Mutating a minibinder against S-adenosylmethionine decarboxylase

The target is S-adenosylmethionine decarboxylase proenzyme from a candidate-phylum bacterium, the precursor of an enzyme of polyamine synthesis. The site is a beta-sheet face and its bordering loops, and the 64-residue binder lies across it with two helices. All structures and binding effects described here are computed predictions, not measurements.

Target sequence: MREQALGRHLIVEVFDADPSLLNDAQALEQLLLDAARAAHATVIQSVFHQFSPYGVSGVVVIAESHLAIHTWPEYGYAAIDIFTCGPKMDLDAAIEVIRAGLGGRIFQIEIRRGQGVQSFQCAVGA

Starting binder, the initial lead: GLTEEDEKAHEKLLEVALKVKENFIKAYADDDDDDDEEIRKLALEAAGDLAGSFFFYFLYRAAQ

Backbone model:
Amino acid sequence: MREQALGRHLIVEVFDADPSLLNDAQALEQLLLDAARAAHATVIQSVFHQFSPYGVSGVVVIAESHLAIHTWPEYGYAAIDIFTCGPKMDLDAAIEVIRAGLGGRIFQIEIRRGQGVQSFQCAVGA
Amino acid sequence: GLTEEDEKAHEKLLEVALKVKENFIKAYADDDDDDDEEIRKLALEAAGDLAGSFFFYFLYRAAQ
Repeated sequence: MREQALGRHLIVEVFDADPSLLNDAQALEQLLLDAARAAHATVIQSVFHQFSPYGVSGVVVIAESHLAIHTWPEYGYAAIDIFTCGPKMDLDAAIEVIRAGLGGRIFQIEIRRGQGVQSFQCAVGA
Repeated sequence: GLTEEDEKAHEKLLEVALKVKENFIKAYADDDDDDDEEIRKLALEAAGDLAGSFFFYFLYRAAQ
């Protein structure tokens, strides 16, 4: 049952992004909220912080877990992770929003959690 | 180093990361079910990964 993973953890790396954007907590918060909505997630809250003098750390909490970002404007680099339960969310849509908003070069890796567990299904991922 | 505002924000981010566990369990929609252990394990993994990332990033910024 290759479609029966309990969780999906998508790690997204962005290179060569605009340093000014990567240091803009409000813009990044809006971007990740837009990505969550494009993926059809249920947003619960978001918390973002711009560290002095550089860098943003933030999270969008969704019913299915989270989207988080950490930025290194000094290198034009951002690390984004999206953790979900089950296959319900449209992660491709979320990635496209991020790509369009940040530009640069994107690499991604998906880690499946709990693949093959047959006795249980995530209620939000059915 | 880090400012007082940075430290307060870090504490808030960690608090939110731990709340992810609670929200994840609630999204399961049932109270105590036979397979709650696997959901709790996945919730711990999600919250742990998130808190760990905040902690490592905080340390990076503190070292600058």

1. The first candidate carries p.Ala29Asn, at a binder loop position with no stable target contact. The mutation is predicted to be neutral, and the current lead stays. Asn29 also finds no partner, which probably explains the indifference.

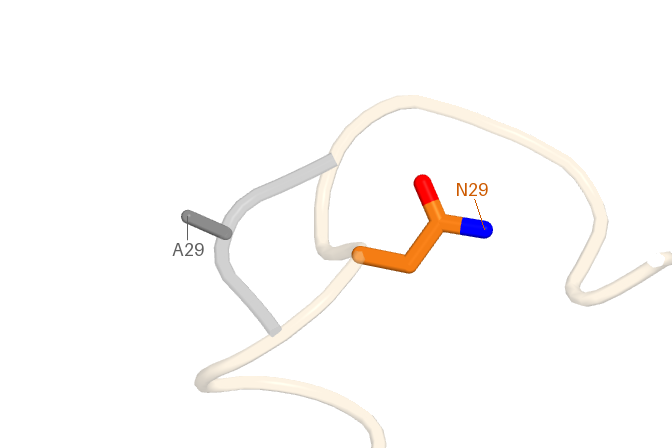
Close-up of p.Ala29Asn with the old binder overlaid on the new pose and no target residue near enough to draw; in close-ups, old side chains are gray, new ones orange and target residues blue. Only one of the repeated predictions is pictured each time, with dashes for its possible hydrogen bonds; some don't hold up in repeat predictions, and the text doesn't count them.

2. In helix 1, p.Asn23Val replaces a residue resting on target Ile44. Predicted binding is essentially unchanged, so the mutation is not kept. Val23 meets target Ala63 instead, while binder Lys19 hydrogen-bonds to target Gln45 and binder Tyr28 to the backbone of target Cys85. These rearrangements may simply balance out.

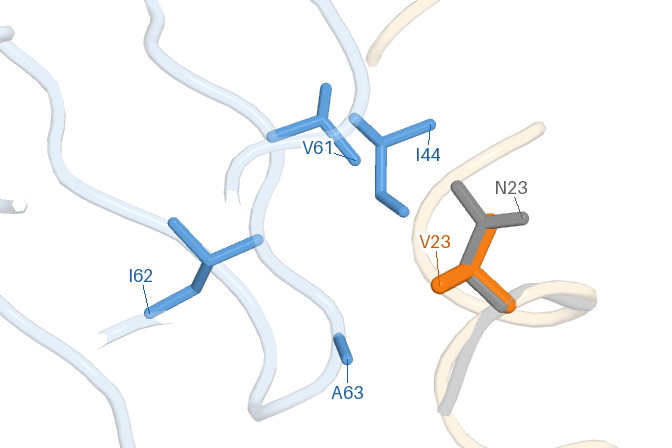
Close-up of p.Asn23Val with target Ile44, Val61, Ile62 and Ala63.

3. The mutation p.Ala27Glu lengthens a helix 1 side chain that only grazes target Ala63 and Ala123. It is predicted to be tolerated, without displacing the current lead. Glu27 leans on target Ala63 but gains no charged partner, so its carboxylate probably adds little.

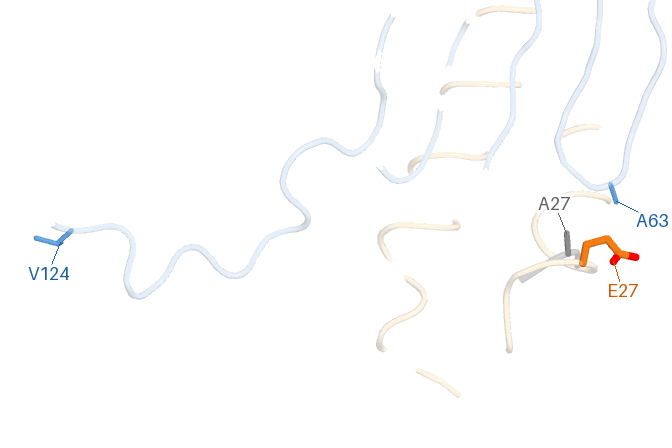
Close-up of p.Ala27Glu with target Ala63 and Val124.

4. Next is p.Val20Ala/p.Glu45Asp/p.Ala46Tyr/p.Asp49Glu. In the current lead, Val20 contacts target Val61 and Ser65, Ala46 sits on target Phe83, and both acids form salt bridges with target Arg113, Asp49 also touching target His9. This candidate is a poorer predicted binder and is dropped. Of those contacts, Ala20 keeps Val61 and Glu49 keeps its bridge, while the shorter Asp45 disengages. Tyr46 stays on target Phe83 and hydrogen-bonds to target His66, but binder Leu50 leaves target Val59. The lost bridge or crowding by tyrosine could be responsible.

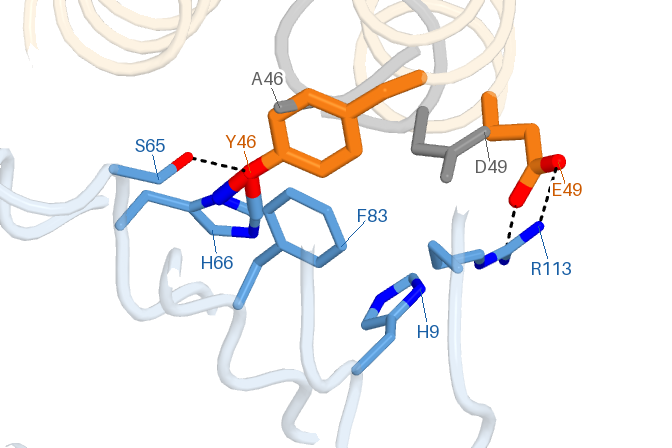
Close-up of p.Ala46Tyr/p.Asp49Glu with target His9, Ser65, His66, Phe83 and Arg113.

5. In p.Ala27Glu/p.Asp35Tyr/p.Leu42Phe/p.Gly52Ala, the only well-engaged original residue is Leu42, against target Leu6, Gly7, Phe83 and Arg113. Ala27 skims target Ala63 and Ala123, Asp35 skims target Phe120, and Gly52 has no partner. The modelled interface holds level, and the current lead remains. Phe42 preserves the leucine's contacts and adds target Cys85, while the other new residues make little or no contact. This hydrophobic patch seems to accept a ring without needing one.

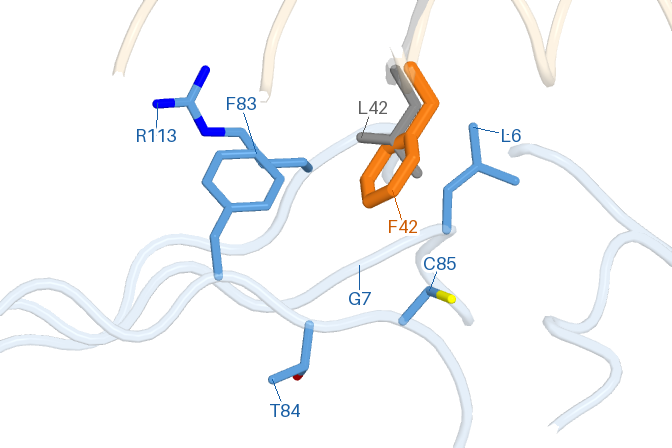
Close-up of p.Leu42Phe with target Leu6, Gly7, Phe83, Thr84, Cys85 and Arg113.

6. The candidate p.Glu5Asn/p.Ala27Ile/p.Tyr28His/p.Glu45Pro alters helix 1 residues that lightly brush target His49, Ala63 and Ala123, along with Glu45, which pairs with target Arg113. The set is predicted to be deleterious and is discarded. None of the replacements makes a firm contact, and the salt bridge at binder position 45 disappears. Proline also lacks the amide hydrogen needed within a helix, making it a plausible but unproven cause.

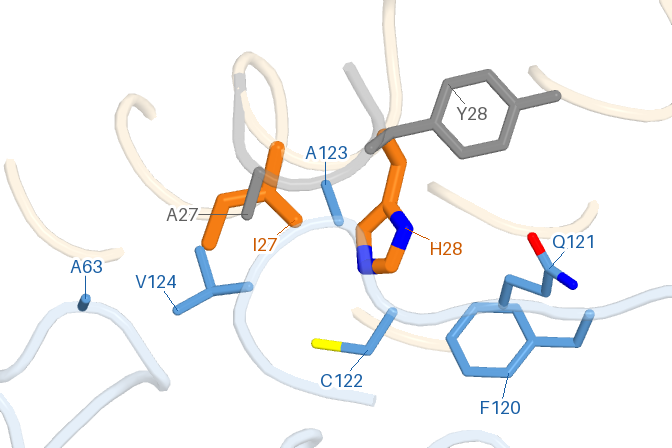
Close-up of p.Ala27Ile/p.Tyr28His, with the old binder overlaid on the new pose, beside target Ala63 and Phe120 through Val124.

7. With p.Leu13Phe/p.Glu38Tyr/p.Leu42Met/p.Arg61Tyr, both helices change. Leu13 rests on target Val47, Glu38 grazes target Leu6, and Leu42 occupies the target's Phe83 patch. Arg61 contacts target Phe51, hydrogen-bonds to the backbone of target Tyr54 and Thr71, and pairs with target Glu74. By the model, this candidate is less likely to bind, so the current lead stands. Phe13 spreads across the sheet and Tyr38 settles on target Leu6, but Met42 loses target Gly7 and Phe83, and Tyr61 gives up target Thr71 and Glu74. Extra packing may not compensate for the arginine's charge and hydrogen bonding.

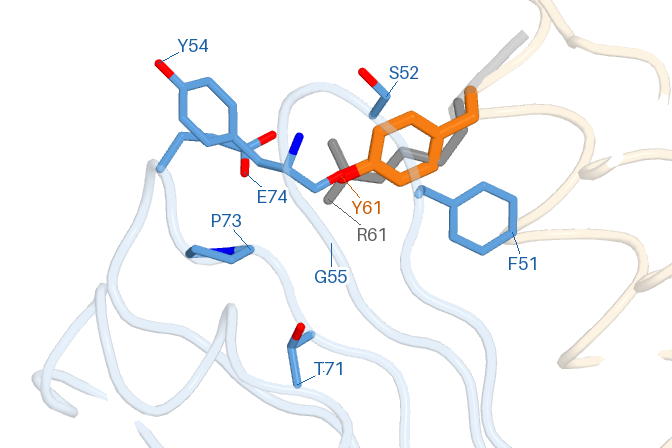
Close-up of p.Arg61Tyr with target Phe51, Ser52, Tyr54, Gly55, Thr71, Pro73 and Glu74.

8. The mutation p.Val16Ala trims a helix 1 residue lying against target Val47 and Val59. It is predicted to be beneficial, and this candidate becomes the current lead. Ala16 makes only glancing contact with the sheet, and binder Lys12 leaves target Val47. However, binder Leu13 now reaches target Gly58, and binder Phe58 reaches target Phe51. A smaller side chain may let the helices seat more comfortably.

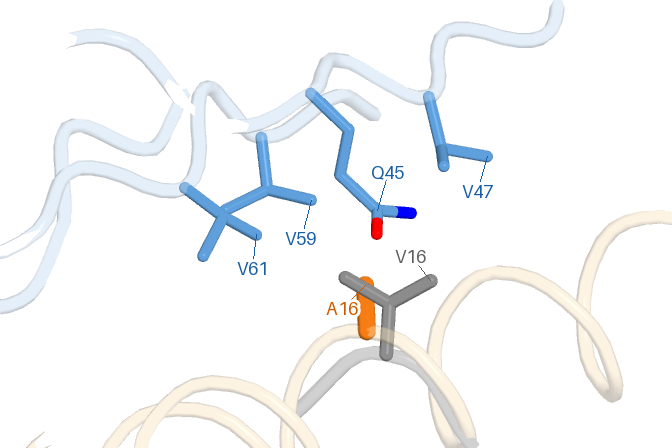
Close-up of p.Val16Ala with target Gln45, Val47, Val59 and Val61.

9. The combination p.Asn23Met/p.Ala27Ser/p.Glu45Gln/p.Ala46Pro changes residues that respectively contact target Ile44, graze Ala123, pair with Arg113 and rest on Phe83. The modelled interface deteriorates, and the set is not retained. Met23 adds target Ala63, Ser27 hydrogen-bonds to the target backbone, and Pro46 stays on Phe83. Yet binder Gln45 cannot form a salt bridge, binder Phe24 loses target Ser65 and Cys85, and binder Leu42 leaves Phe83. Lost charge and a helix distorted by proline are both possible explanations.

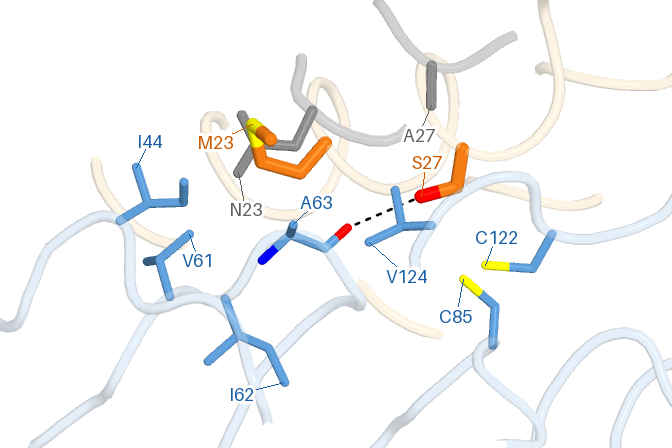
Close-up of p.Asn23Met/p.Ala27Ser with target Ile44, Val61, Ile62, Ala63, Cys85, Cys122 and Val124.

10. Here p.Leu13Phe appears alone, replacing a leucine on target Val47 and Gly58. Its predicted effect is neutral, leaving the current lead in place. The ring adds target Phe48, His49, Ser57 and Val59, but binder Phe24 loses target Ser65 and binder Leu42 loses target Phe83. Local gains seem to be offset elsewhere, and the result suggests that the other mutations drive candidate 7's decline.

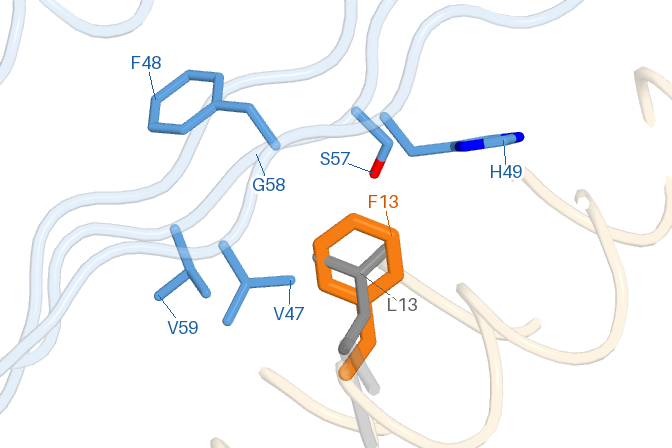
Close-up of p.Leu13Phe with target Val47, Phe48, His49, Ser57, Gly58 and Val59.

11. Helix 2 receives p.Glu45Gln/p.Asp49Thr/p.Leu50Tyr/p.Tyr57Met. Both original acids pair with target Arg113, and Leu50 contacts target Val59 and His66. Tyr57 nestles among target Phe51, Gly55, Val56, Ser57, His70, Thr71 and Trp72, hydrogen-bonding to the backbone of Val56 and Thr71. The set is predicted to be severely damaging and is rejected. The model cannot place this binder reliably, so its contacts are unknown. Removing both acids and the pocket-filling ring together may leave too little anchorage.

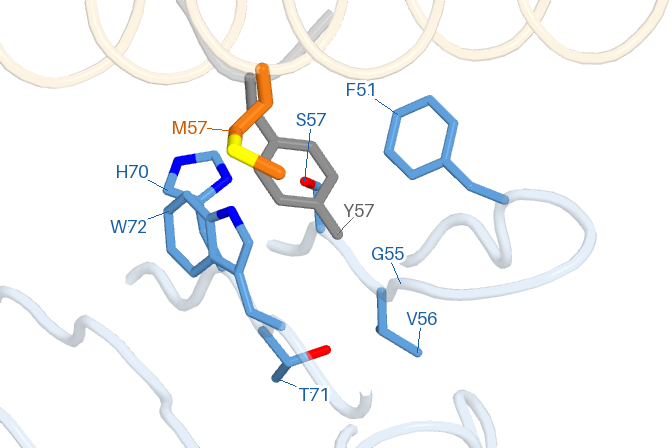
Close-up of p.Tyr57Met with target Phe51, Gly55, Val56, Ser57, His70, Thr71 and Trp72.

12. In p.Tyr28Phe/p.Asp36Ser/p.Phe56Tyr/p.Tyr57Phe, Tyr28 starts without a stable partner, Asp36 touches target Phe120, Phe56 touches target Trp72, and Tyr57 fills the pocket just described. The candidate is neither a better nor a poorer predicted binder, and is not carried forward. Phe28 reaches target Cys85, Ser36 disengages, and Tyr56 stays on Trp72. Phe57 keeps the pocket packing without the hydrogen bonds, suggesting that the ring matters more than the hydroxyl, although the accompanying mutations could mask a cost.

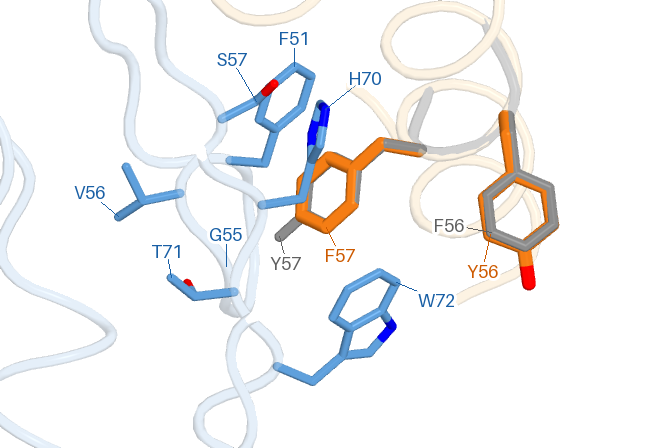
Close-up of p.Phe56Tyr/p.Tyr57Phe with target Phe51, Gly55, Val56, Ser57, His70, Thr71 and Trp72.

13. The mutation p.Ile39Val shortens a helix 2 residue touching target Phe120. The model finds binding about as likely as before, and the current lead is retained. Val39 loses that contact, while binder Tyr28 gains a hydrogen bond to the backbone of target Cys85. The isoleucine's contribution appears modest or replaceable.

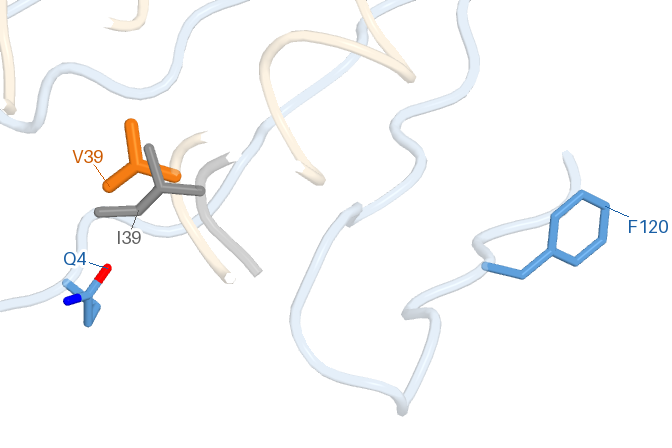
Close-up of p.Ile39Val with target Gln4 and Phe120.

14. With p.Ala16Ile, a larger branched residue replaces the alanine that skims target Gln45, Val47, Val59 and Val61. This is predicted to be deleterious, so alanine stays. Ile16 presses on target Val47 and Val59, and binder Lys12 regains Val47, but the contacts of binder Leu13 with target Gly58 and binder Phe58 with target Phe51 vanish. This mirrors candidate 8 and supports the inference that branched bulk here props the binder away from its preferred seat.

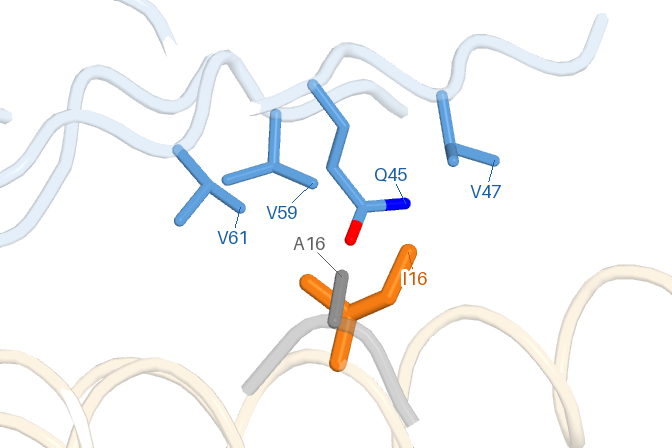
Close-up of p.Ala16Ile with target Gln45, Val47, Val59 and Val61.

15. The candidate p.Ile39Gln/p.Leu42Ala/p.Phe54Ile/p.Tyr57Gln changes residues along helix 2. Ile39 touches target Phe120, Leu42 contacts target Leu6, Phe83 and Arg113, Phe54 covers target Val59 and His70, and Tyr57 occupies its pocket. It is a much poorer predicted binder and is set aside. Gln39 disengages, Ala42 keeps only target Leu6, Ile54 keeps only target His70, and binder Glu45 loses its salt bridge. Gln57 still hydrogen-bonds to the target's Val56 and Thr71 backbone but packs far less. Polar bonds apparently cannot offset so much lost hydrophobic contact.

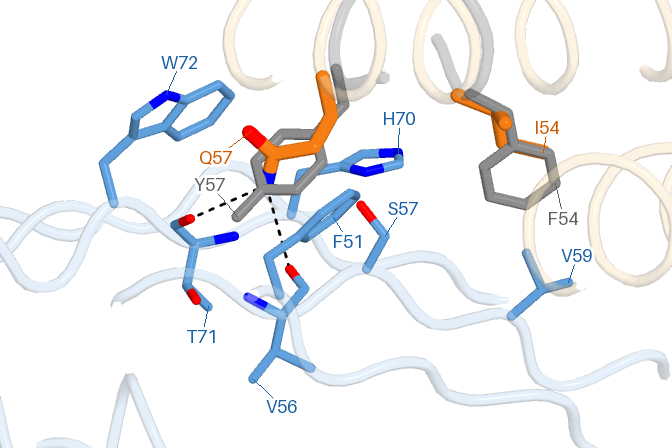
Close-up of p.Phe54Ile/p.Tyr57Gln with target Phe51, Val56, Ser57, Val59, His70, Thr71 and Trp72.

16. In p.Glu7Lys/p.Tyr28Phe/p.Asp35Asn/p.Ala46Ile, Ala46 starts on target Phe83, while the other original residues have no stable target contact. The set is predicted to be strongly advantageous and becomes the current lead. Phe28 now lies among target Leu6, Cys85, Phe120, Gln121 and Cys122. Asn35 contacts target Val117 and hydrogen-bonds to the backbone of target Gln118, Ile46 stays on Phe83, and Lys7 remains unengaged. Engaging the target's C-terminal loop plausibly explains the gain. No mutation can take sole credit, particularly as Phe28 also appears in the neutral candidate 12.

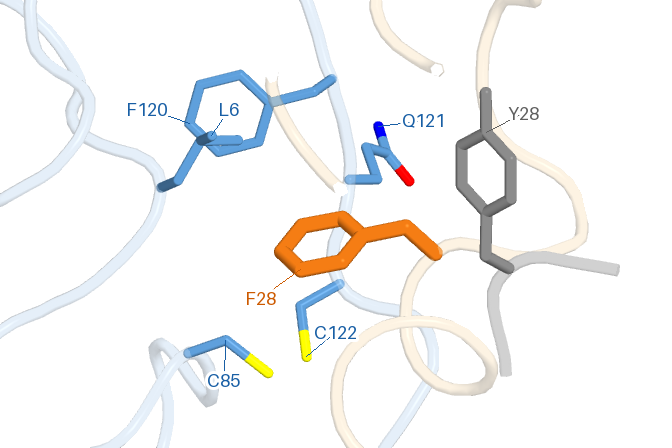
Close-up of p.Tyr28Phe with target Leu6, Cys85, Phe120, Gln121 and Cys122.

Candidate 16 is the best overall, a far better predicted binder than the start, with a confidently modelled interface. It carries p.Glu7Lys/p.Val16Ala/p.Tyr28Phe/p.Asp35Asn/p.Ala46Ile.

Final binder: GLTEEDKKAHEKLLEAALKVKENFIKAFADDDDDNDEEIRKLALEIAGDLAGSFFFYFLYRAAQ

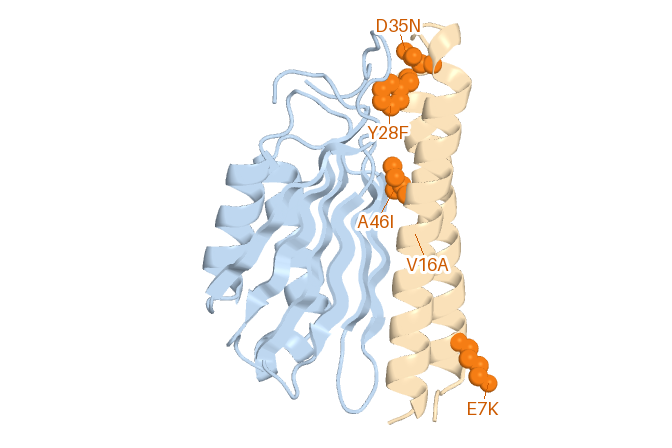
The whole final complex, with the target pale blue, the binder pale orange and side chains that differ from the start as orange spheres.

The predictions favor an aromatic ring, tyrosine or phenylalanine, at binder position 57, in the pocket lined by target Phe51, His70 and Trp72. They also favor keeping binder Phe54 over target Val59 and His70, leucine or phenylalanine at 42 against target Phe83, Arg61 paired with target Glu74, and acids at 45 and 49 facing target Arg113. Binder Phe28 and Asn35 against the target's C-terminal loop, with Ile46 on Phe83, belong to the most favorable set. These preferences come from grouped mutations, so individual contributions remain uncertain.

The clearest isolated preference is for a small residue at binder position 16, where alanine is predicted to outperform valine and isoleucine. The predictions argue against branched bulk there and, more tentatively, against proline in helix 2 or stripping that helix of its rings and charges. Added contacts alone, as at binder positions 13 and 27, bring no predicted benefit.